# Mutational analysis of a minibinder against a Clostridium ferritin-like protein

A methionine stood out on the target, a ferritin-like domain-containing protein from Clostridium: its nonpolar side chain lay among charged neighbours and met two helices of a 71-residue minibinder. All structures and effects on binding described here were computed, and none was measured in an assay.

Target sequence: MKNRNINDLNTLLKGEYMAIDKYDHYIKGIVNEQVKGELQNIQKMHKKQAENISTKIQQLGGNPLNGSGITGFISDIASNIRNEKDAQSILKGAIEGEKMGLDATTQILNNITDEDSKNLINGIINENRNALSALGSITNNSNNIQ

Starting binder sequence: SELLELIADALEKGDEESISDAAEYAFERGLTTFDDITSIMKETIEELGITDEDEYRKLIIVMIALFYILN

Predicted starting complex, target first:
């Protein structure tokens, strides 16, 4: 029970590190300062989420995984495959990434038995929904201006 | 399928090269959407007979990595 929760939280934690790395990629590619600022805010959200998940794993007596290895894979590989700097393409990718993360986080929640961990993950889900809404708003405004 | 073999290799190795090979293959074939990645994950579970929790968690990480790379 405790080991299963720790393993699930570490899976979630790896997901957060990959998201942080992907936002580094988006931020490097974006020219529009308003869009960049929003992407930076969402990346900060993921960084705080990773910190909170790591603390929860430690409280359960587990070892939180670090961001080494996987953190560099996403941005480096993405840069080799995609060179897009277009704000609309980046925003579309961010929206789809947040949707994927939200789905994965929700599936992990279904396996969690520890109530404090459930509360943490529900908070993350709410924050991610807010981020998705913010991305939608920026995308709609960009379409109206462009 | 060749993509399935590349994913199996990524599951075994988990290194940058194996993940990059799978991502490049998927990108070249336009297999980038949520529905594409979800379908590939389902096919991988069935074809490789994944029933172990640790192997399933490893597959989740590989598929999320591919999705983030491609989007």
């Amino acid at each position: 029970m405790k080991n299963r929760n720790i393993n699930d939280l570490n899976t979630l934690l790896k997901g957060e590190y990959m998201a942080i790395d992907k936002y580094d990629h988006y931020i490097k590619g974006i020219v529009n300062e308003q869009v960049k600022g929003e992407l930076q805010n969402i990346q900060k959200m993921h960084k705080k989420q990773a910190e909170n998940i790591s603390t929860k794993i430690q409280q359960l007596g587990g070892n939180p995984l670090n961001g080494s290895g996987i953190t560099g894979f996403i941005s480096d590989i993405a840069s080799n495959i995609r060179n897009e700097k277009d704000a609309q393409s980046i925003l579309k990718g961010a929206i789809e990434g947040e949707k994927m993360g939200l789905d994965a986080t929700t599936q992990i929640l279904n396996n969690i038995t520890d109530e404090d961990s459930k509360n943490l993950i529900n908070g993350i889900i709410n924050e991610n929904r807010n981020a998705l809404s913010a991305l939608g708003s920026i995308t709609n405004n960009s379409n109206n201006i462009q | 399928s060749e993509l399935l073999e590349l994913i199996a290799d990524a599951l075994e190795k988990g290194d940058e090269e194996s993940i990059s090979d799978a991502a490049e293959y998927a990108f070249e074939r336009g297999l980038t959407t949520f529905d594409d990645i979800t379908s590939i994950m389902k096919e991988t579970i069935e074809e490789l007979g994944i029933t172990d929790e640790d192997e399933y968690r490893k597959l989740i990480i590989v598929m999320i990595a591919l999705f983030y790379i491609l989007n």

That methionine, target M100, was initially surrounded by binder F34 and I37 from helix 3 and I64 and F67 from helix 4. Helix 4 also reached target M18 and formed salt bridges with target R4 and D8, while helix 2 covered target F73, I77 and I81. Each step introduced mutations into the template, the best design up to that point, and was compared with it.

## I64L+Y68F

Under I64L+Y68F, predicted binding to the target was better, and the variant became the template. In helix 4, L64 kept the isoleucine's contact with target M100 but not that with M18. F68 remained against target M18, A19 and K22 and gave up G97. Elsewhere, binder F34 gained a backbone hydrogen bond to target E96 and a contact with K99. The new side chains may have seated the binder better, although their contributions could not be separated.

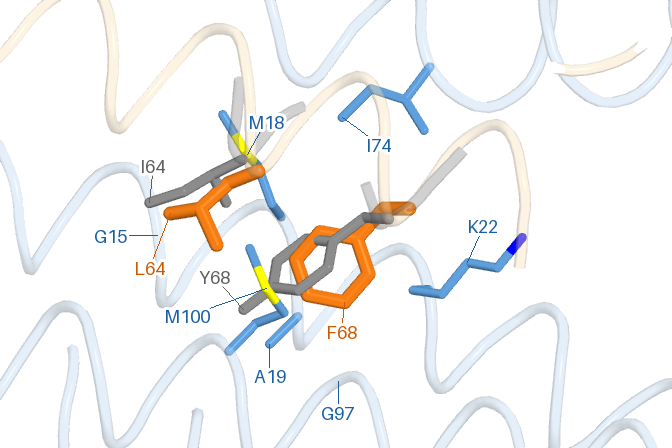
Y68F and I64L, with old side chains in gray, new ones in orange, and target residues including M18, K22 and M100 in blue. In every panel, a dashed line is a polar contact in that particular model; the discussion ignores those that don't recur across predictions.

## R57Q+N71Y

Compared with the template, R57Q+N71Y produced far looser predicted binding and was discarded. In helix 4, Q57 replaced the salt bridge to target D8 with hydrogen bonds to D8 and T11. The binder's last residue, previously at the margin of the interface, now lay against target G93 and E96. Helix 3 meanwhile lost contacts with target E96, K99 and M100, so either the missing charge or a disturbance near the tail could have been responsible.

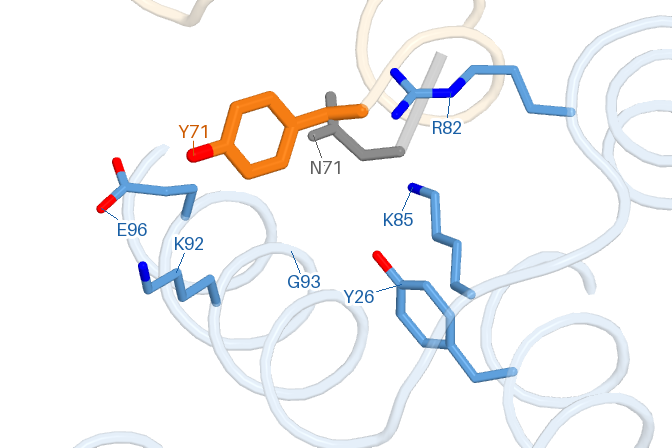
N71Y with target residues including Y26, G93 and E96.

## R57Y

When the binder underwent R57Y, the complex was predicted to form less readily, and the template stood. Tyrosine hydrogen-bonded to target D8 and N111 and touched T11 and I108, but the salt bridge disappeared, and binder I61 left target M18 and I70. The added contacts apparently did not make up for a positive side chain facing the aspartate.

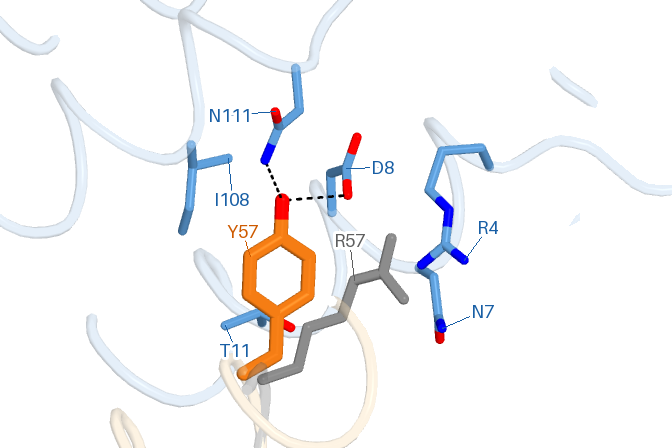
R57Y with target R4, N7, D8, T11, I108 and N111.

## F67L+I69R

The F67L+I69R substitutions greatly reduced predicted affinity and were dropped. In the template's helix 4, F67 rested on target E96, G97 and M100, and I69 on target I74 and I77. The variant could not be placed reliably, leaving its contacts unknown. Removing the ring and putting a charge against two isoleucines were both plausible costs.

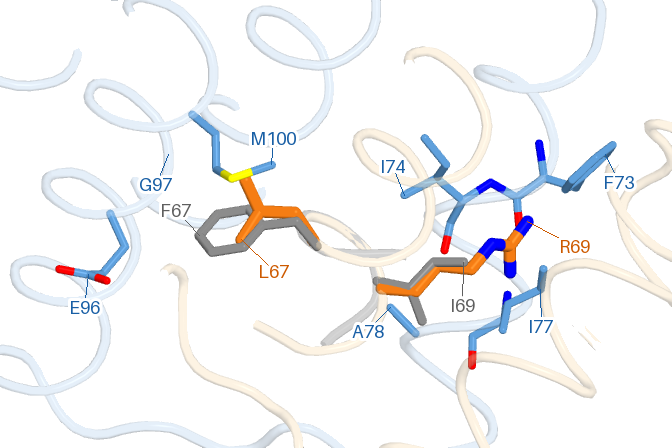
F67L+I69R laid onto the earlier design's pose, with target residues including I74, I77, G97 and M100.

## L64N

Under L64N, modelled binding was worse, so leucine stayed. It had leaned on target M100, whereas asparagine only grazed G15, M18 and M100. Binder A65 gained a contact with target M18, and binder N71 a backbone hydrogen bond to target Y26. Even so, a short polar amide appeared a poor match for a surface lined by methionines.

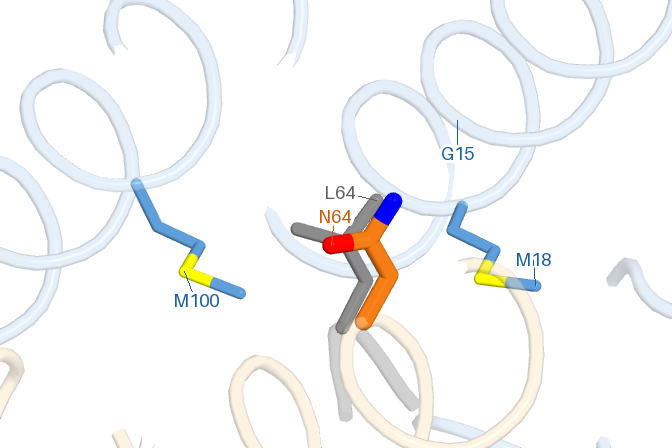
L64N with target G15, M18 and M100.

## A23K+E53A

Relative to the template, A23K+E53A gave much looser predicted binding and was rejected. A23, in helix 2, had been just within reach of target I77 and I81, and E53, in helix 4, had formed a salt bridge with target R4. No dependable arrangement emerged for the variant. Lysine may have been unwelcome beside the isoleucines, and alanine could not supply the charge pair.

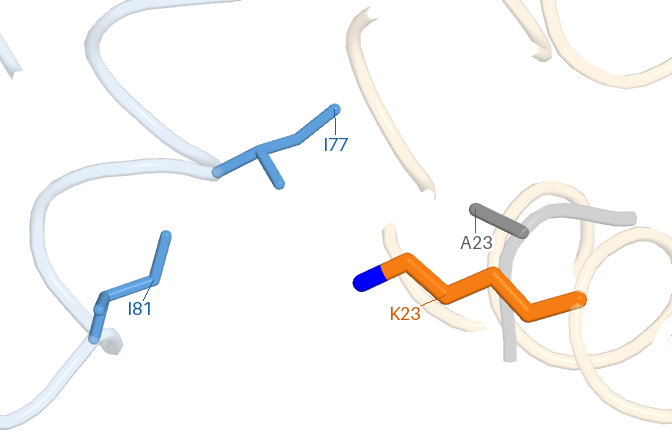
A23K with target I77 and I81.

## E24D+N71G

With E24D+N71G, the complex was expected to form far less readily, and neither mutation was kept. Shortening residue 24 in helix 2 removed its contact with target I81, while G71 made a backbone hydrogen bond to target K85. Binder I19 and I61 also parted from target I77 and I70, respectively. Poorer coverage of these isoleucines may have outweighed the new bond.

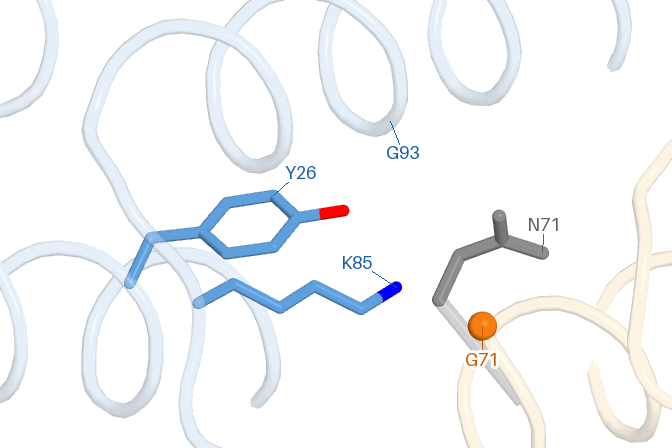
N71G with target Y26, K85 and G93.

## D54H+N71F

The D54H+N71F substitutions sharply lowered computed affinity and were set aside. Residue 54, in helix 4, went from brushing target N7 to having no stable partner. F71 settled against target G93 and E96 and made a backbone hydrogen bond to K22, but binder I19 and I61 again lost target I77 and I70. A more engaged tail may have come at the expense of nonpolar contacts elsewhere, although the histidine could also have contributed.

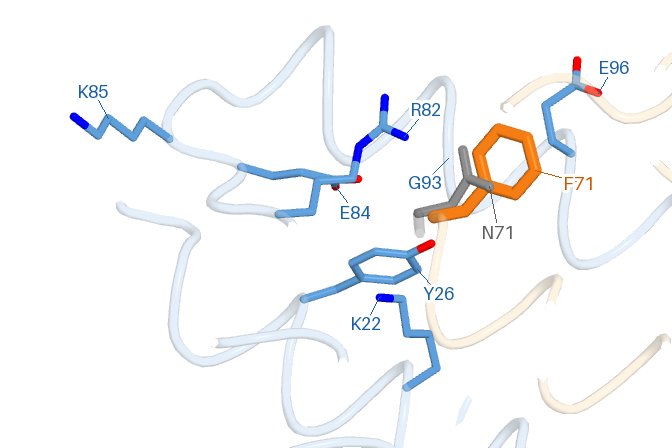
N71F with target residues including K22, G93 and E96.

## F34Y

Under F34Y, predicted binding was far better, and this variant became the template. The helix 3 residue kept its contacts with target E96, K99 and M100 and its backbone hydrogen bond to E96, and it now hydrogen-bonded to target D103 as well. Binder I60 also reached target I108. The hydroxyl probably explained the gain, since it offered a donor to the carboxylate while the ring stayed on the methionine.

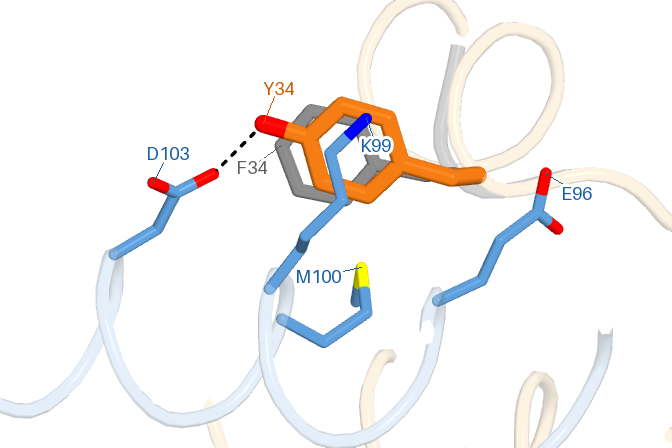
F34Y with target E96, K99, M100 and D103.

## E16D+I37L+I69L

Against the new template, E16D+I37L+I69L produced much looser modelled binding and was not retained. In helix 2, D16 kept target F73 but lost I77, as did binder I19 lose I77. L37 only skimmed target M100, whereas L69 preserved the contacts with target I74 and I77. These conservative mutations seemed together to loosen the fit in two nonpolar regions, even though residue 16 no longer lay near the like charge of target D76.

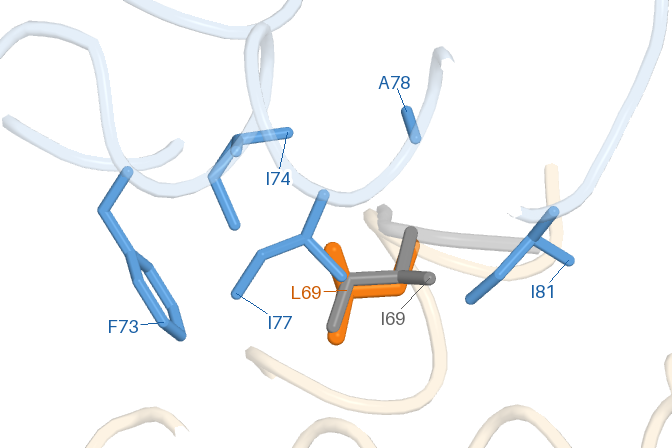
I69L with target F73, I74, I77, A78 and I81.

## I19L+M41Q+Y56Q

When the binder underwent I19L+M41Q+Y56Q, the complex was predicted to form more readily, and all three mutations entered the template. L19, in helix 2, met target I77 as isoleucine had. Q41, in helix 3, came marginally within reach of target Q107, while residue 56, in helix 4, lost its faint contact with that residue. Binder R57 fitted more closely against target D8, and binder I60 shifted from target I108 to Q107. These small changes did not clearly explain the gain.

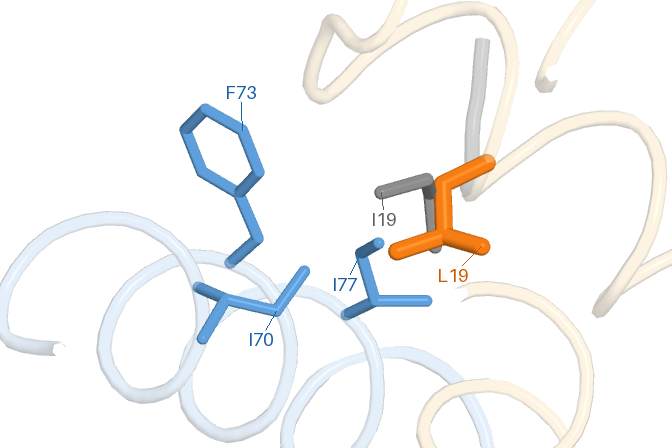
I19L with target I70, F73 and I77.

## L64M+F67R

The L64M+F67R substitutions strongly reduced predicted affinity, and the template was unchanged. L64 had spanned target M18 and M100, with binder F67 covering target E96, G97 and M100. The variant had no trustworthy placement. Arginine may have been a poor replacement for the ring despite the nearby glutamate, but its effect was not isolated.

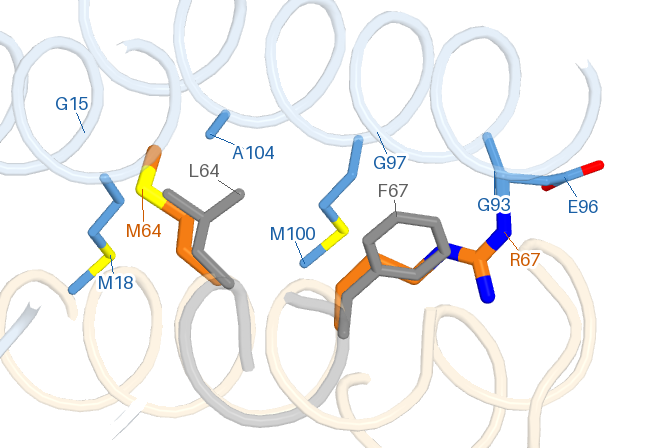
F67R and L64M with target residues including M18, E96, G97 and M100.

## E53Q+F68D

Under E53Q+F68D, predicted binding was essentially unaffected, and the template was kept. Q53 exchanged the salt bridge with target R4 for a contact with N111. D68 lost target M18 and A19, kept K22 and I74, and added a backbone hydrogen bond to R82. Binder N71 gained backbone hydrogen bonds to target K22 and Y26. An acid near two basic target residues, together with the new bonds, may have offset the losses.

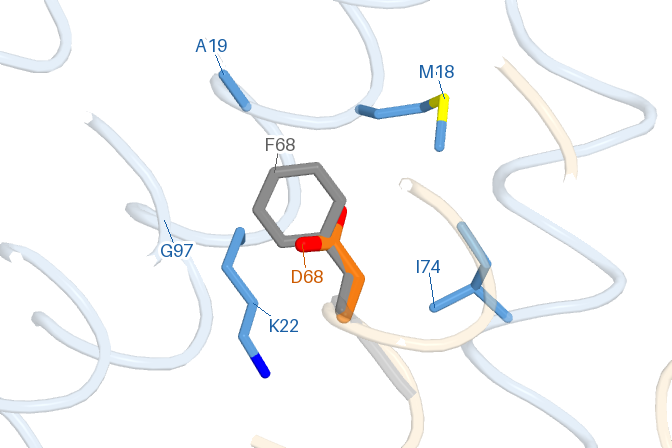
F68D with target M18, A19, K22, I74 and G97.

## I60K

Compared with the template, I60K produced far looser predicted binding and was discarded. This helix 4 isoleucine had rested against target Q107, which lysine scarcely reached. Binder Y34 lost its backbone hydrogen bond to target E96, and binder E53 and R57 each lost an interaction with target R4. The spread of these losses suggested that a long, charged side chain here unsettled both helices 3 and 4.

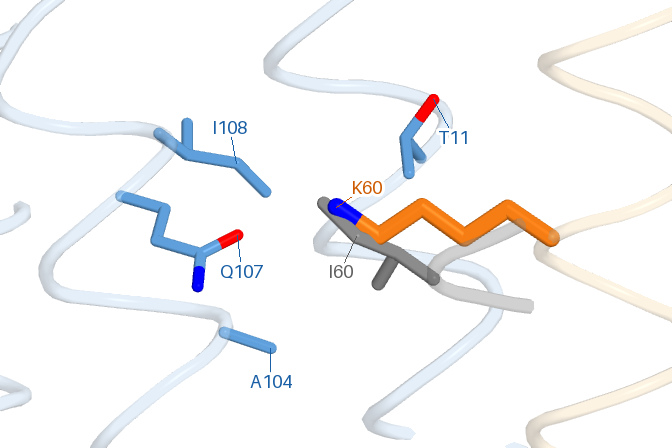
I60K with target T11, A104, Q107 and I108.

## L64K

With L64K, the complex was expected to form much less readily, and leucine was again retained. Lysine lay against target G15 and M18 but abandoned M100, and binder I60 and A65 lost target Q107 and I70, respectively. Together with L64N, this suggested that the space between the target's methionines suited neither a polar nor a charged group.

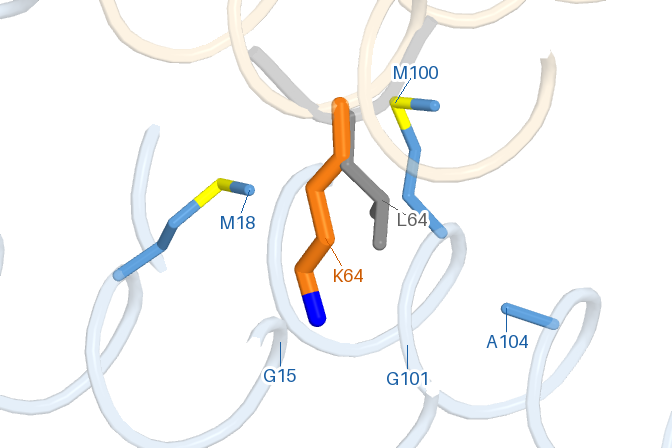
L64K with target G15, M18, M100, G101 and A104.

## E16Y+R57T

The E16Y+R57T substitutions reduced modelled affinity and were not carried forward. Y16 kept target F73 and reached M18 but left D76 and I77, and binder L19 also lost target I77. T57 touched target T11 and hydrogen-bonded to N111, giving up the salt bridge to D8 and a hydrogen bond to the R4 backbone. As with R57Y, a new salt bridge between binder D54 and target R4 apparently failed to compensate.

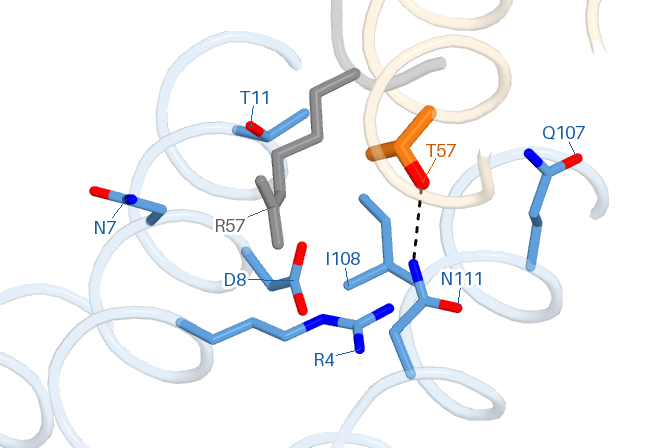
R57T with target residues including R4, D8, T11 and N111.

## Y34H

Under Y34H, computed binding was worse, so tyrosine remained. Histidine preserved the interactions with target E96, K99 and M100 but did not reach D103. The decline came despite new hydrogen bonds from binder T38 to target D103 and from binder Q41 to target Q107. Both phenylalanine and histidine thus pointed to the value of a direct bond from residue 34 to the aspartate.

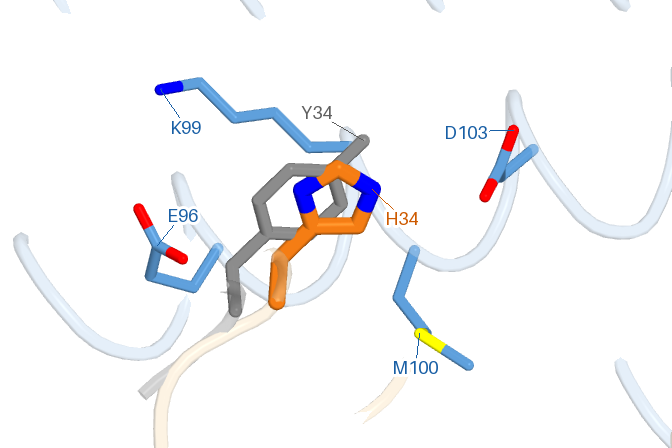
Y34H with target E96, K99, M100 and D103.

## F67Y

F67Y produced predicted binding about equivalent to that of the template and was not adopted. The ring still covered target E96, G97 and M100, and tyrosine added hydrogen bonds to the backbone of target G93 and G97. Binder R57 lost its bond to the backbone of target R4. The new bonds may only have repaid that loss and the cost of removing water from the hydroxyl.

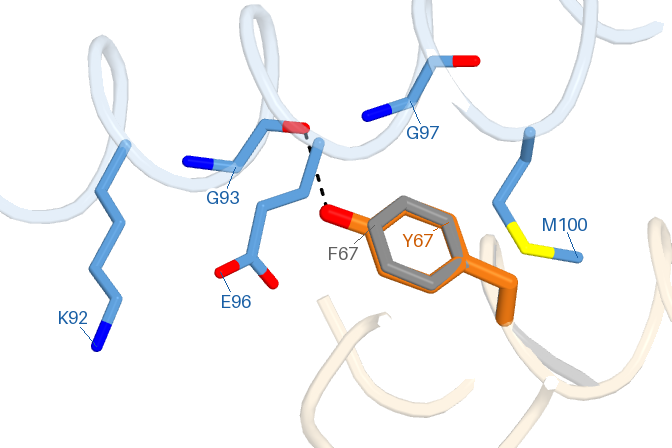
F67Y with target K92, G93, E96, G97 and M100.

## L19F+I37V+I69V

When the binder underwent L19F+I37V+I69V, the complex was predicted to form far less readily, and the variant was rejected. F19 touched target F73 as well as I77, V37 still met target M100, and V69 still met target I74 and I77. Only the contact between binder F68 and target I74 disappeared, which hardly explained so large a decline. The smaller valines may have fitted less snugly, or the phenylalanine may have crowded its neighbours.

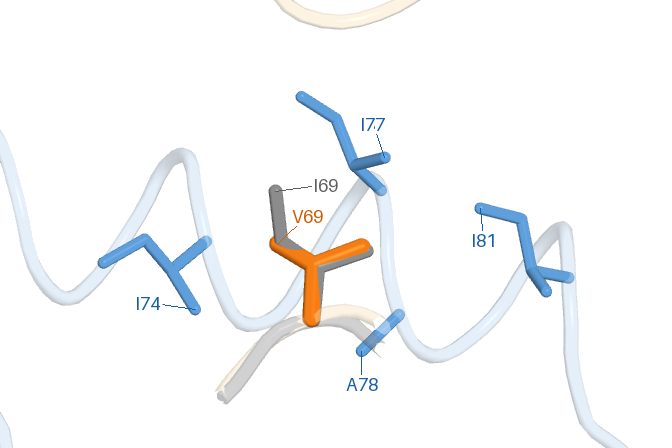
I69V with target I74, I77, A78 and I81.

## I19L+F34Y+M41Q+Y56Q+I64L+Y68F

The best design overall combined I64L+Y68F, F34Y and I19L+M41Q+Y56Q. Its predicted binding was far better than that of the starting binder, and its interface was modelled with confidence.

Final binder sequence: SELLELIADALEKGDEESLSDAAEYAFERGLTTYDDITSIQKETIEELGITDEDEQRKLIIVMLALFFILN

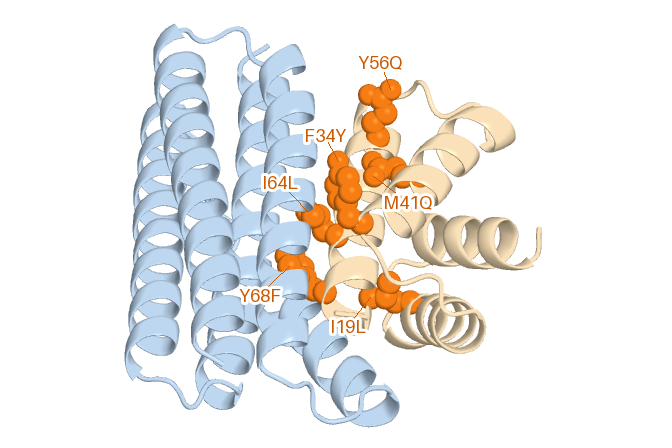
The whole final complex, with the target in pale blue, the binder in pale orange, and side chains that differ from the start as orange spheres.

## What the predictions favored

The predictions favored a binder that enclosed target M100 in nonpolar side chains and paired with the acids around the site. The clearest preferences were tyrosine at binder position 34, reaching target D103, and leucine at 64, between target M18 and M100. Arginine at 57, opposite target D8, and isoleucine at 60, beside target Q107, were also preferred to the replacements tried. Binder position 67 accepted either phenylalanine or tyrosine. Position 68 appeared more permissive, since aspartate was tolerated there alongside E53Q.

Binder L19, A65 and I69 covered the target's I70, I74 and I77, with binder E24 and F27 over target I81 and binder I37 against target M100. Combined mutations suggested preserving the size and shape of these side chains where they were varied, without isolating any one of them.

The predictions disfavored lysine at binder position 60, polar or charged residues at 64, and loss of arginine at 57. Variants that removed the ring at 67, put positive charges at 23 or 69, or replaced N71 also fared poorly, though always with a second mutation. Added contacts were generally of little predicted benefit when the existing nonpolar fit or the salt bridge to target D8 was lost.